Interviewer: The target is the chaperone NapD: MREPDRTPIQRRDILTGKLKQDSGGESRFLHISSAIVTARPDRAADLARHFATLPGTEVHAVQGAKIVLVLEGASVGEIRQPHGAISVMEGVFSANLVFEQILPADEREALS

The starting binder is a nanobody: EVQLVESGGRLVRTGGSLRLSCAASGFTISNYSMGWFRQAPGKEREVVAAILGHIDFTWHADFVKGRFTISRDNAKNTVYLQMNSLKPEDTAVYYCAARRRRGSIDRPESYAYWGQGTQVTVSS

Predicted structure:
């Protein structure tokens, strides 16, 4: 399931002779997933407001019992953790991931 | 060049029906979320309906639910708004718009490209 990340590339993107970062903590990829959350309709607006405060989480739509989210992170785990937390919240009936995209991290900096 | 061109707005009587069309050029609508907005004189622009192109999900504002339906025809690169049971309060300029990758579908600020608008007038 990995994006072909054979951009050549780590050690060659520094013409000045050095890797950009030896500290090494930053992910080279951005993971983006769309999720459809089904929740109690009378709780959907409040839940959506709460979801918008979670790291890497953006609310795209709310209608009736449905909340459409986009989750982003530097790894699958950074998607799975908020997804798991949302799935067990009071008023949430289900949270289904319905789309996944993996981008190079420099596209994140270009206003992803 | 990206263009959105609305058509189909006209005068109709209360209870009537009308279909608006939004022809897109310069991009492929199936890769984008598309929305219909409206703006009456003296009021803020408000979202009417949207279709989230990267997932098969349609959204309709509560004030038009059951009366208006957004749809698209990917082969014609065109988005539609079917408007039934029209009321005088539906009188407005209707705009088609294409959304950026991010942002909520109900905010005009989330939309990068806009059509010129088409006037819908509903008479008593």
């Amino acid at each position: 399931m990995r994006e072909p990340d054979r951009t050549p590339i780590q050690r060659r993107d520094i013409l000045t002779g050095k890797l950009k970062q030896d500290s090494g903590g930053e992910s080279r990829f951005l993971h983006i997933s769309s999720a459809i959350v089904t929740a109690r309709p009378d709780r959907a607006a409040d839940l959506a407001r709460h979801f918008a405060t979670l790291p890497g989480t953006e609310v795209h739509a709310v209608q009736g019992a449905k909340i459409v989210l986009v989750l982003e992170g530097a790894s699958v785990g950074e998607i799975r953790q908020p997804h798991g937390a949302i799935s067990v919240m009071e008023g949430v009936f289900s949270a289904n991931l319905v789309f996944e995209q993996i981008l190079p991290a420099d596209e994140r900096e270009a206003l992803s | 060049e990206v263009q959105l061109v609305e058509s189909g707005g006209r005068l109709v009587r209360t209870g009537g029906s009308l279909r608006l069309s939004c022809a897109a050029s310069g991009f492929t609508i199936s890769n984008y979320s598309m929305g219909w907005f409206r703006q009456a004189p003296g009021k803020e622009r408000e979202v009417v309906a949207a279709i989230l192109g990267h997932i098969d999900f349609t959204w309709h504002a509560d004030f038009v639910k059951g009366r208006f339906t957004i749809s698209r025809d990917n082969a014609k690169n065109t988005v539609y708004l079917q408007m039934n049971s029209l009321k005088p309060e539906d009188t407005a300029v209707y705009y088609c718009a294409a959304r950026r990758r991010r942002g909520s579908i109900d905010r005009p600020e989330s939309y990068a490209y806009w059509g010129q608008g088409t006037q819908v007038t509903v008479s008593s």

Where do they meet?

Designer: On NapD's strands. Numbering each chain sequentially, without an antibody scheme, the binder's CDR2 loop covers target Ser34, Val62, Gln63, Lys66, Val68 and Phe99, while CDR3 reaches Glu58, His60, Ala61 and Glu72. All structures and outcomes here are computed, and none is measured.

Interviewer: What does arginine in place of the binder's His54 do?

Designer: Predicted binding is about unchanged, so the starting sequence remains the working design. This CDR2 arginine still rests against target Phe99 and adds Ser112, but loses histidine's hydrogen bond to Ser34 and approaches the like charges of Arg2 and Arg6. New binder contacts with target Met1 and Leu111 may offset those costs.

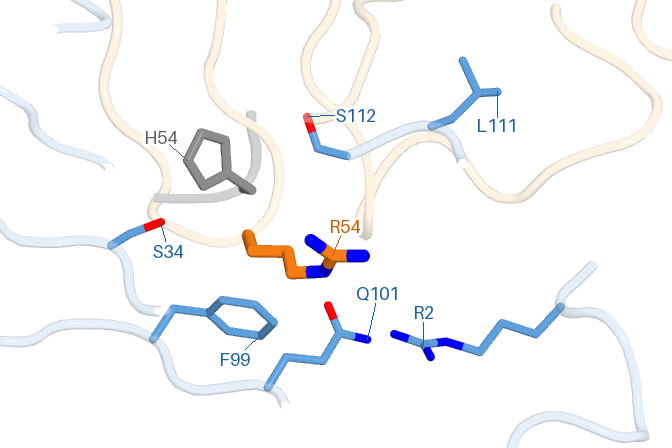
Arginine (orange) in place of His54 (gray), with target residues including Ser34 and Phe99 in blue. Only one of the repeated predictions is pictured each time, with dashes for its possible hydrogen bonds; the discussion ignores those that don't recur across predictions.

Interviewer: And in CDR3, tyrosine in place of Arg99 with leucine in place of Arg102?

Designer: That is a predicted loss. Arg99 hydrogen-bonds to target His60, and Arg102 forms a salt bridge with target Glu72. Removing two positive charges near acidic residues may be costly, but the mutant cannot be placed reliably, so its contacts are unknown.

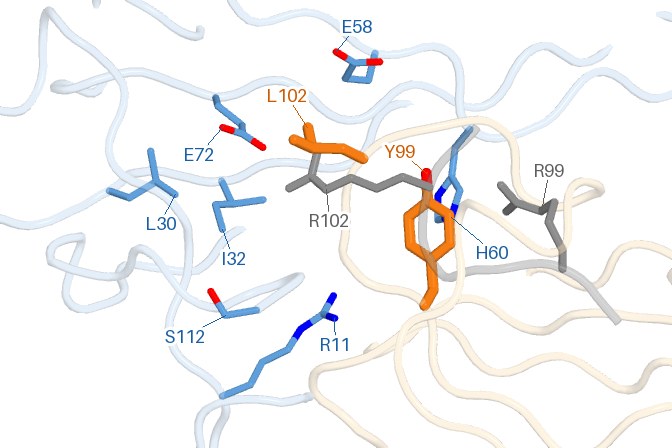
Tyrosine and leucine in place of Arg99 and Arg102, with target Glu58, His60 and Glu72.

Interviewer: What about valine in place of Ile29, with arginine in place of His54?

Designer: Predicted affinity falls. Ile29, in CDR1, has no consistent contact with NapD, and the mutant's position is uncertain. Since Arg54 alone is tolerated, suspicion falls on valine or the combination; perhaps the smaller side chain supports the loop less well.

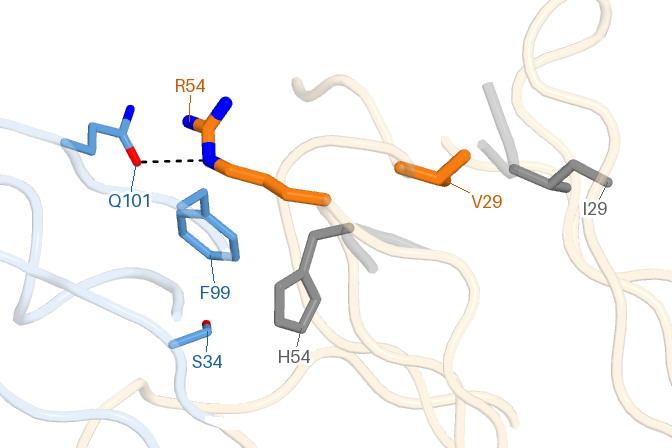
Valine and arginine in place of Ile29 and His54, with target Ser34, Phe99 and Gln101.

Interviewer: Leucine in place of Arg102, on its own?

Designer: This mutant is predicted to bind more weakly. No dependable arrangement emerges, but leucine cannot form arginine's salt bridge to target Glu72, which suggests that the charge pairing matters.

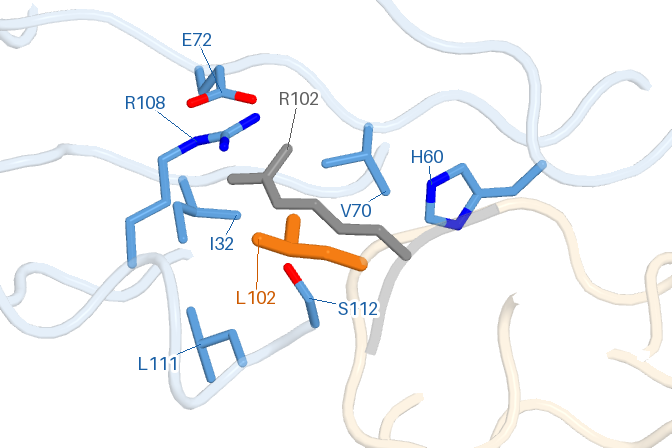
Leucine in place of Arg102, with target Ile32, His60 and Glu72.

Interviewer: Suppose we put tyrosine in place of Ile55 and histidine in place of Ile105.

Designer: The predicted loss is large. In CDR2, Ile55 lies against target Ser34 and Phe99; in CDR3, Ile105 touches target Ala61 and pairs backbone to backbone with His60. Bulkier, more polar rings may fit poorly, though the modelled complex is unreliable and neither change can be singled out.

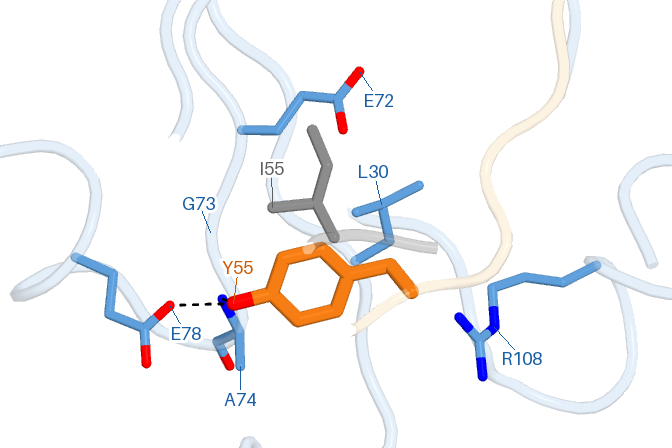
Tyrosine in place of Ile55, with the old binder overlaid on the new pose and target Leu30 and Glu72 drawn.

Interviewer: How does serine in place of Gly103 fare?

Designer: Predicted binding is reduced. The backbone of this CDR3 glycine hydrogen-bonds to target Glu58. Glycine allows tight approaches and unusual backbone angles, so a side chain may disturb that geometry, although there is no trustworthy mutant structure to confirm it.

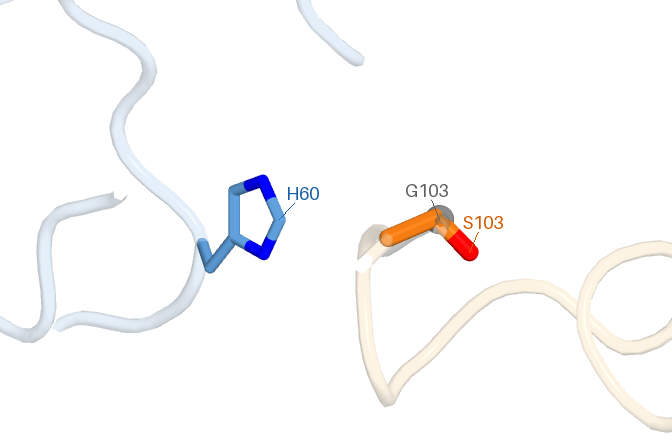
Serine in place of Gly103, with target His60 and the old binder laid over the new pose.

Interviewer: And phenylalanine in place of His54, with leucine in place of Arg102?

Designer: The pair is predicted to be damaging. These side chains can make neither the hydrogen bond to target Ser34 nor the salt bridge to Glu72, and what they touch instead is unclear. Leu102 is already unfavorable alone, and phenylalanine does not rescue it.

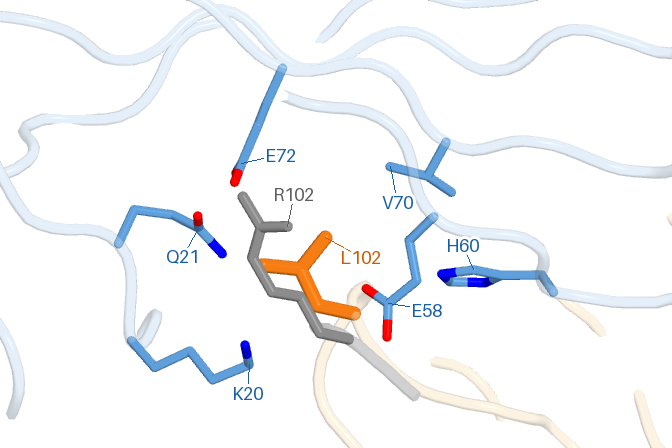
Leucine in place of Arg102, with target Glu58 and Glu72 and the old binder superimposed on the new pose.

Interviewer: What about asparagine in place of Arg102?

Designer: Predicted affinity falls here too. Asparagine is polar, but short and neutral, and its contacts are unresolved. Taken with leucine, this suggests that reaching target Glu72 calls for arginine's length, its charge, or both.

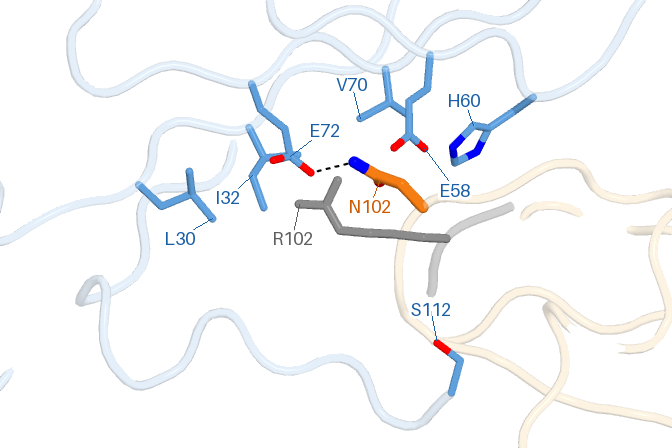
Asparagine in place of Arg102, with target Glu58, His60 and Glu72.

Interviewer: Tyrosine in place of Phe57, together with serine in place of Gly103?

Designer: Predicted binding is greatly reduced, with no clear placement on NapD. Phe57, in CDR2, sits against target Lys66 and Val68, while Gly103 bonds to target Glu58. The loss exceeds that of serine alone, so tyrosine's hydroxyl may be unwelcome in a largely nonpolar contact, at least in this combination.

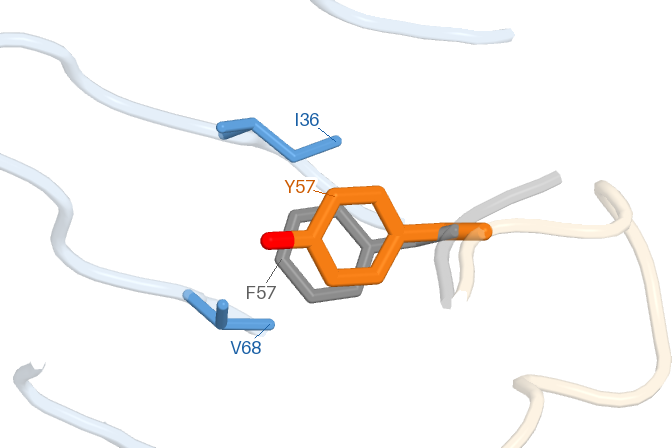
Tyrosine in place of Phe57, with target Ile36 and Val68 and the old binder overlaid on the new pose.

Interviewer: What happens with tyrosine in place of His54 and leucine in place of Arg102?

Designer: It is a predicted loss. Tyrosine could in principle offer a ring to target Phe99 and a hydrogen bond to Ser34, as histidine does, but the mutant's contacts are uncertain. The missing salt bridge to target Glu72 is the simplest explanation.

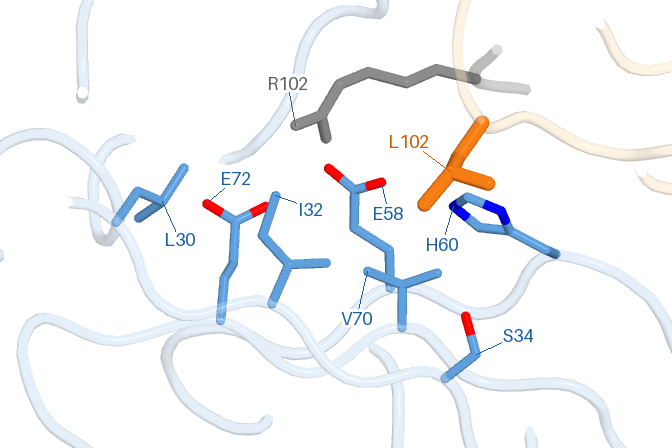
Leucine in place of Arg102, with target Ile32, Glu58 and Glu72.

Interviewer: And methionine in place of His54, with phenylalanine in place of Ser104?

Designer: They are predicted to be tolerated, without a gain. Met54 keeps the contact with target Phe99 but lacks the bond to Ser34. In CDR3, Phe104 leans on target Val59 and His60, which serine only grazes. The binder gains some packing elsewhere, while its Trp59 loses a hydrogen bond to the backbone of target Val62. These effects may cancel, and the working design is still the starting sequence.

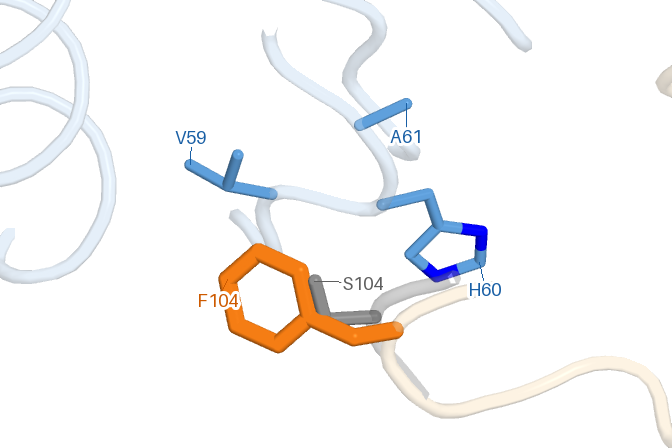
Phenylalanine in place of Ser104, with target Val59, His60 and Ala61.

Interviewer: How about threonine in place of Ile55 and tryptophan in place of Thr58?

Designer: This CDR2 mutant is predicted to bind much more weakly. Threonine offers less nonpolar surface where Ile55 meets target Ser34 and Phe99, and tryptophan adds bulk where Thr58 just brushes target Gln63. Either could be responsible, and the structure is too uncertain to say.

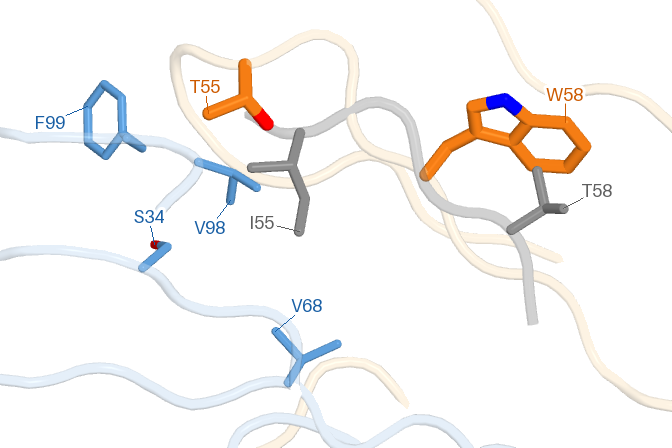
Threonine and tryptophan in place of Ile55 and Thr58, with target Ser34, Val68 and Phe99.

Interviewer: What about arginine in place of His54, with lysine in place of Arg99?

Designer: That is a large predicted gain, and it becomes the working design. Arg54 stays against target Phe99 without the bond to Ser34. Lys99 only skims target His60, where arginine both packs and hydrogen-bonds. These thinner contacts do not explain the gain, but the binder also shifts, perhaps into a better overall fit. Since Arg54 alone is neutral, lysine appears to make the difference, though it may need Arg54 alongside it.

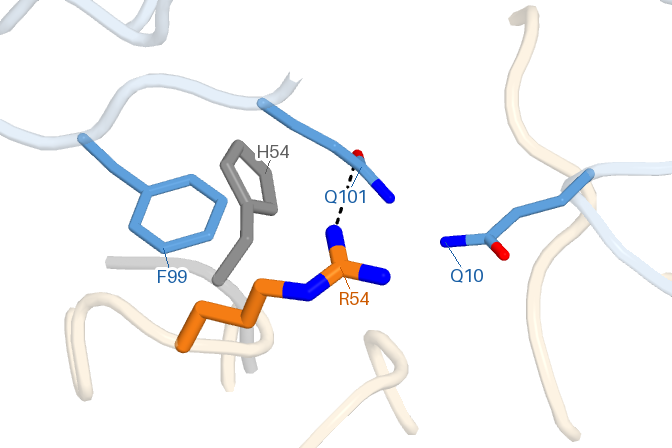
Arginine in place of His54, with target Phe99 and Gln101 and the old binder laid over the new pose.

Interviewer: On that background, what does valine in place of Ile105 do?

Designer: Predicted affinity rises slightly, and the change is kept. Valine preserves the backbone pairing with target His60 and the packing against His60 and Ala61. The binder shifts again; a similarly branched side chain with one carbon fewer may settle more easily, but the contacts show no clear cause.

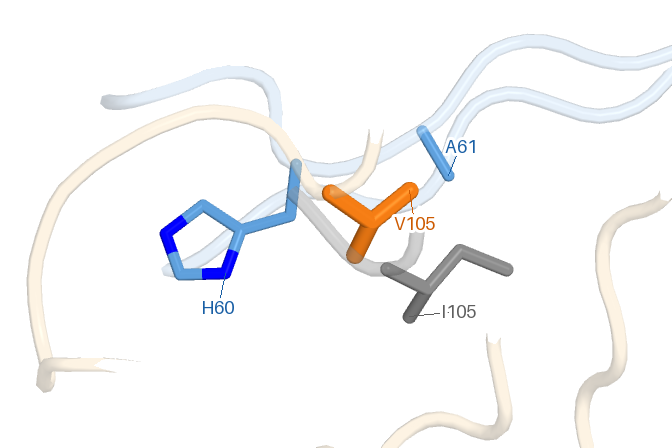
Valine in place of Ile105, with target His60 and Ala61.

Interviewer: And alanine in place of Gly53, with proline in place of Ser104?

Designer: Predicted binding is essentially unchanged, so the working design stays as it is. Neither residue at CDR2 position 53 steadily touches NapD. Proline gives up the hydrogen bond that Ser104 now makes to the backbone of target His60, and only grazes Val59 and His60. As the binder moves, its Ile55 gains target Ile36 and Val68, and its Phe57 takes over from Leu52 against target Ala61, which may compensate.

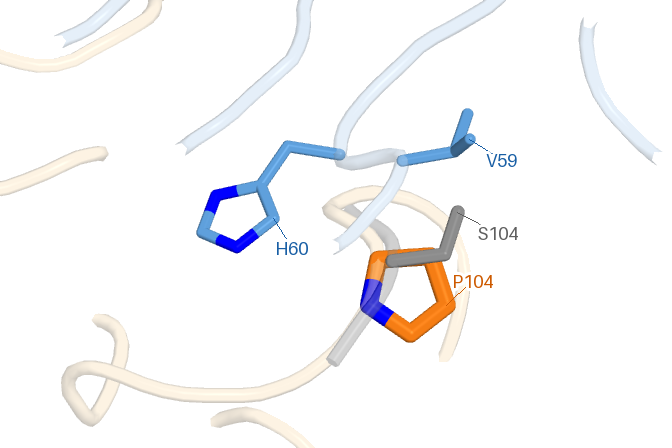
Proline in place of Ser104, with target Val59 and His60.

Interviewer: Tryptophan in place of Lys99, with serine in place of Gly103?

Designer: Predicted affinity falls sharply. In the working design, Lys99 now hydrogen-bonds to target His60, and Gly103 to target Glu58. The mutant has no convincing bound arrangement. Serine is unfavorable in the starting sequence, and a bulky neutral ring at 99 may add to the harm.

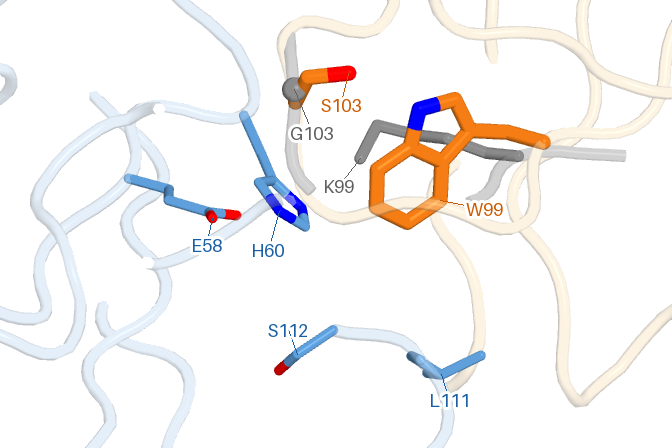
Tryptophan and serine in place of Lys99 and Gly103, with target Glu58 and His60.

Interviewer: What about proline in place of Ser104, with threonine in place of Ser110?

Designer: Predicted binding is slightly improved, and both changes join the working design. Proline trades serine's hydrogen bond for packing against target His60, and may stiffen CDR3. Position 110, in the same loop, has no stable target contact before or after. Proline brings no gain when paired with Ala53, so the credit stays with this pair.

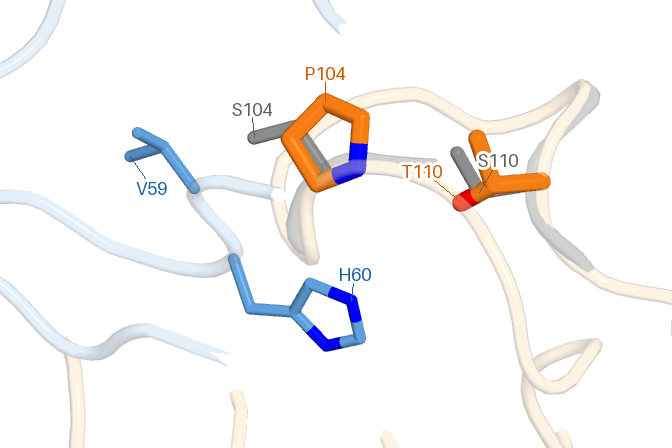
Proline and threonine in place of Ser104 and Ser110, with target Val59 and His60 and the old binder overlaid on the new pose.

Interviewer: Which design comes out best overall?

Designer: The one carrying Arg54, Lys99, Pro104, Val105 and Thr110: EVQLVESGGRLVRTGGSLRLSCAASGFTISNYSMGWFRQAPGKEREVVAAILGRIDFTWHADFVKGRFTISRDNAKNTVYLQMNSLKPEDTAVYYCAAKRRRGPVDRPETYAYWGQGTQVTVSS

It is predicted to bind much more tightly than the starting nanobody, with moderate confidence in the modelled interface.

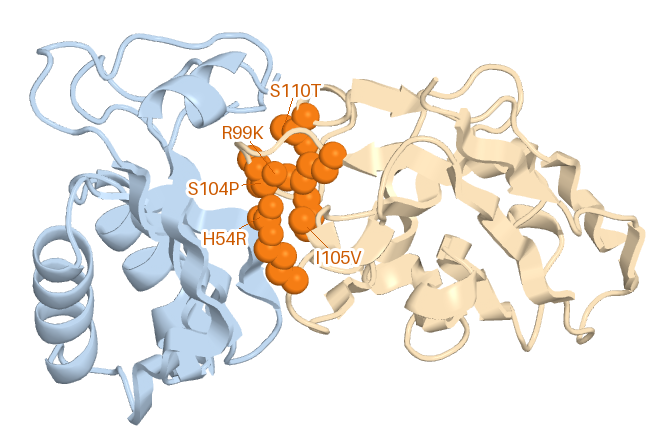
The whole final complex, with NapD pale blue, the binder pale orange and the changed side chains as orange spheres.

Interviewer: So what does this target want from a binder?

Designer: The predictions favor a positively charged CDR3 facing NapD's acidic residues. In the best design, binder Arg102 forms salt bridges with target Glu58 and Glu72, and binder Arg101 also pairs with Glu72. Backbone hydrogen bonds run from Gly103 to target Glu58 and from Val105 to target His60. Lysine is favored at 99 alongside Arg54, with slight preferences for valine at 105 and for Pro104 together with Thr110.

In CDR2, they favor keeping nonpolar Leu52, Ile55 and Phe57 over the target surface around Ala61, Val68 and Val98, with Trp59 bonding to the backbone of target Val62. Binder position 54 is more permissive; its arginine meets target Phe99 and hydrogen-bonds to Gln101.

They argue against neutral leucine or asparagine at 102 and serine at 103. Aromatic rings at 99, more polar residues at 55, 57 or 105, tryptophan at 58 and valine at 29 also look risky, though that evidence comes only from paired changes.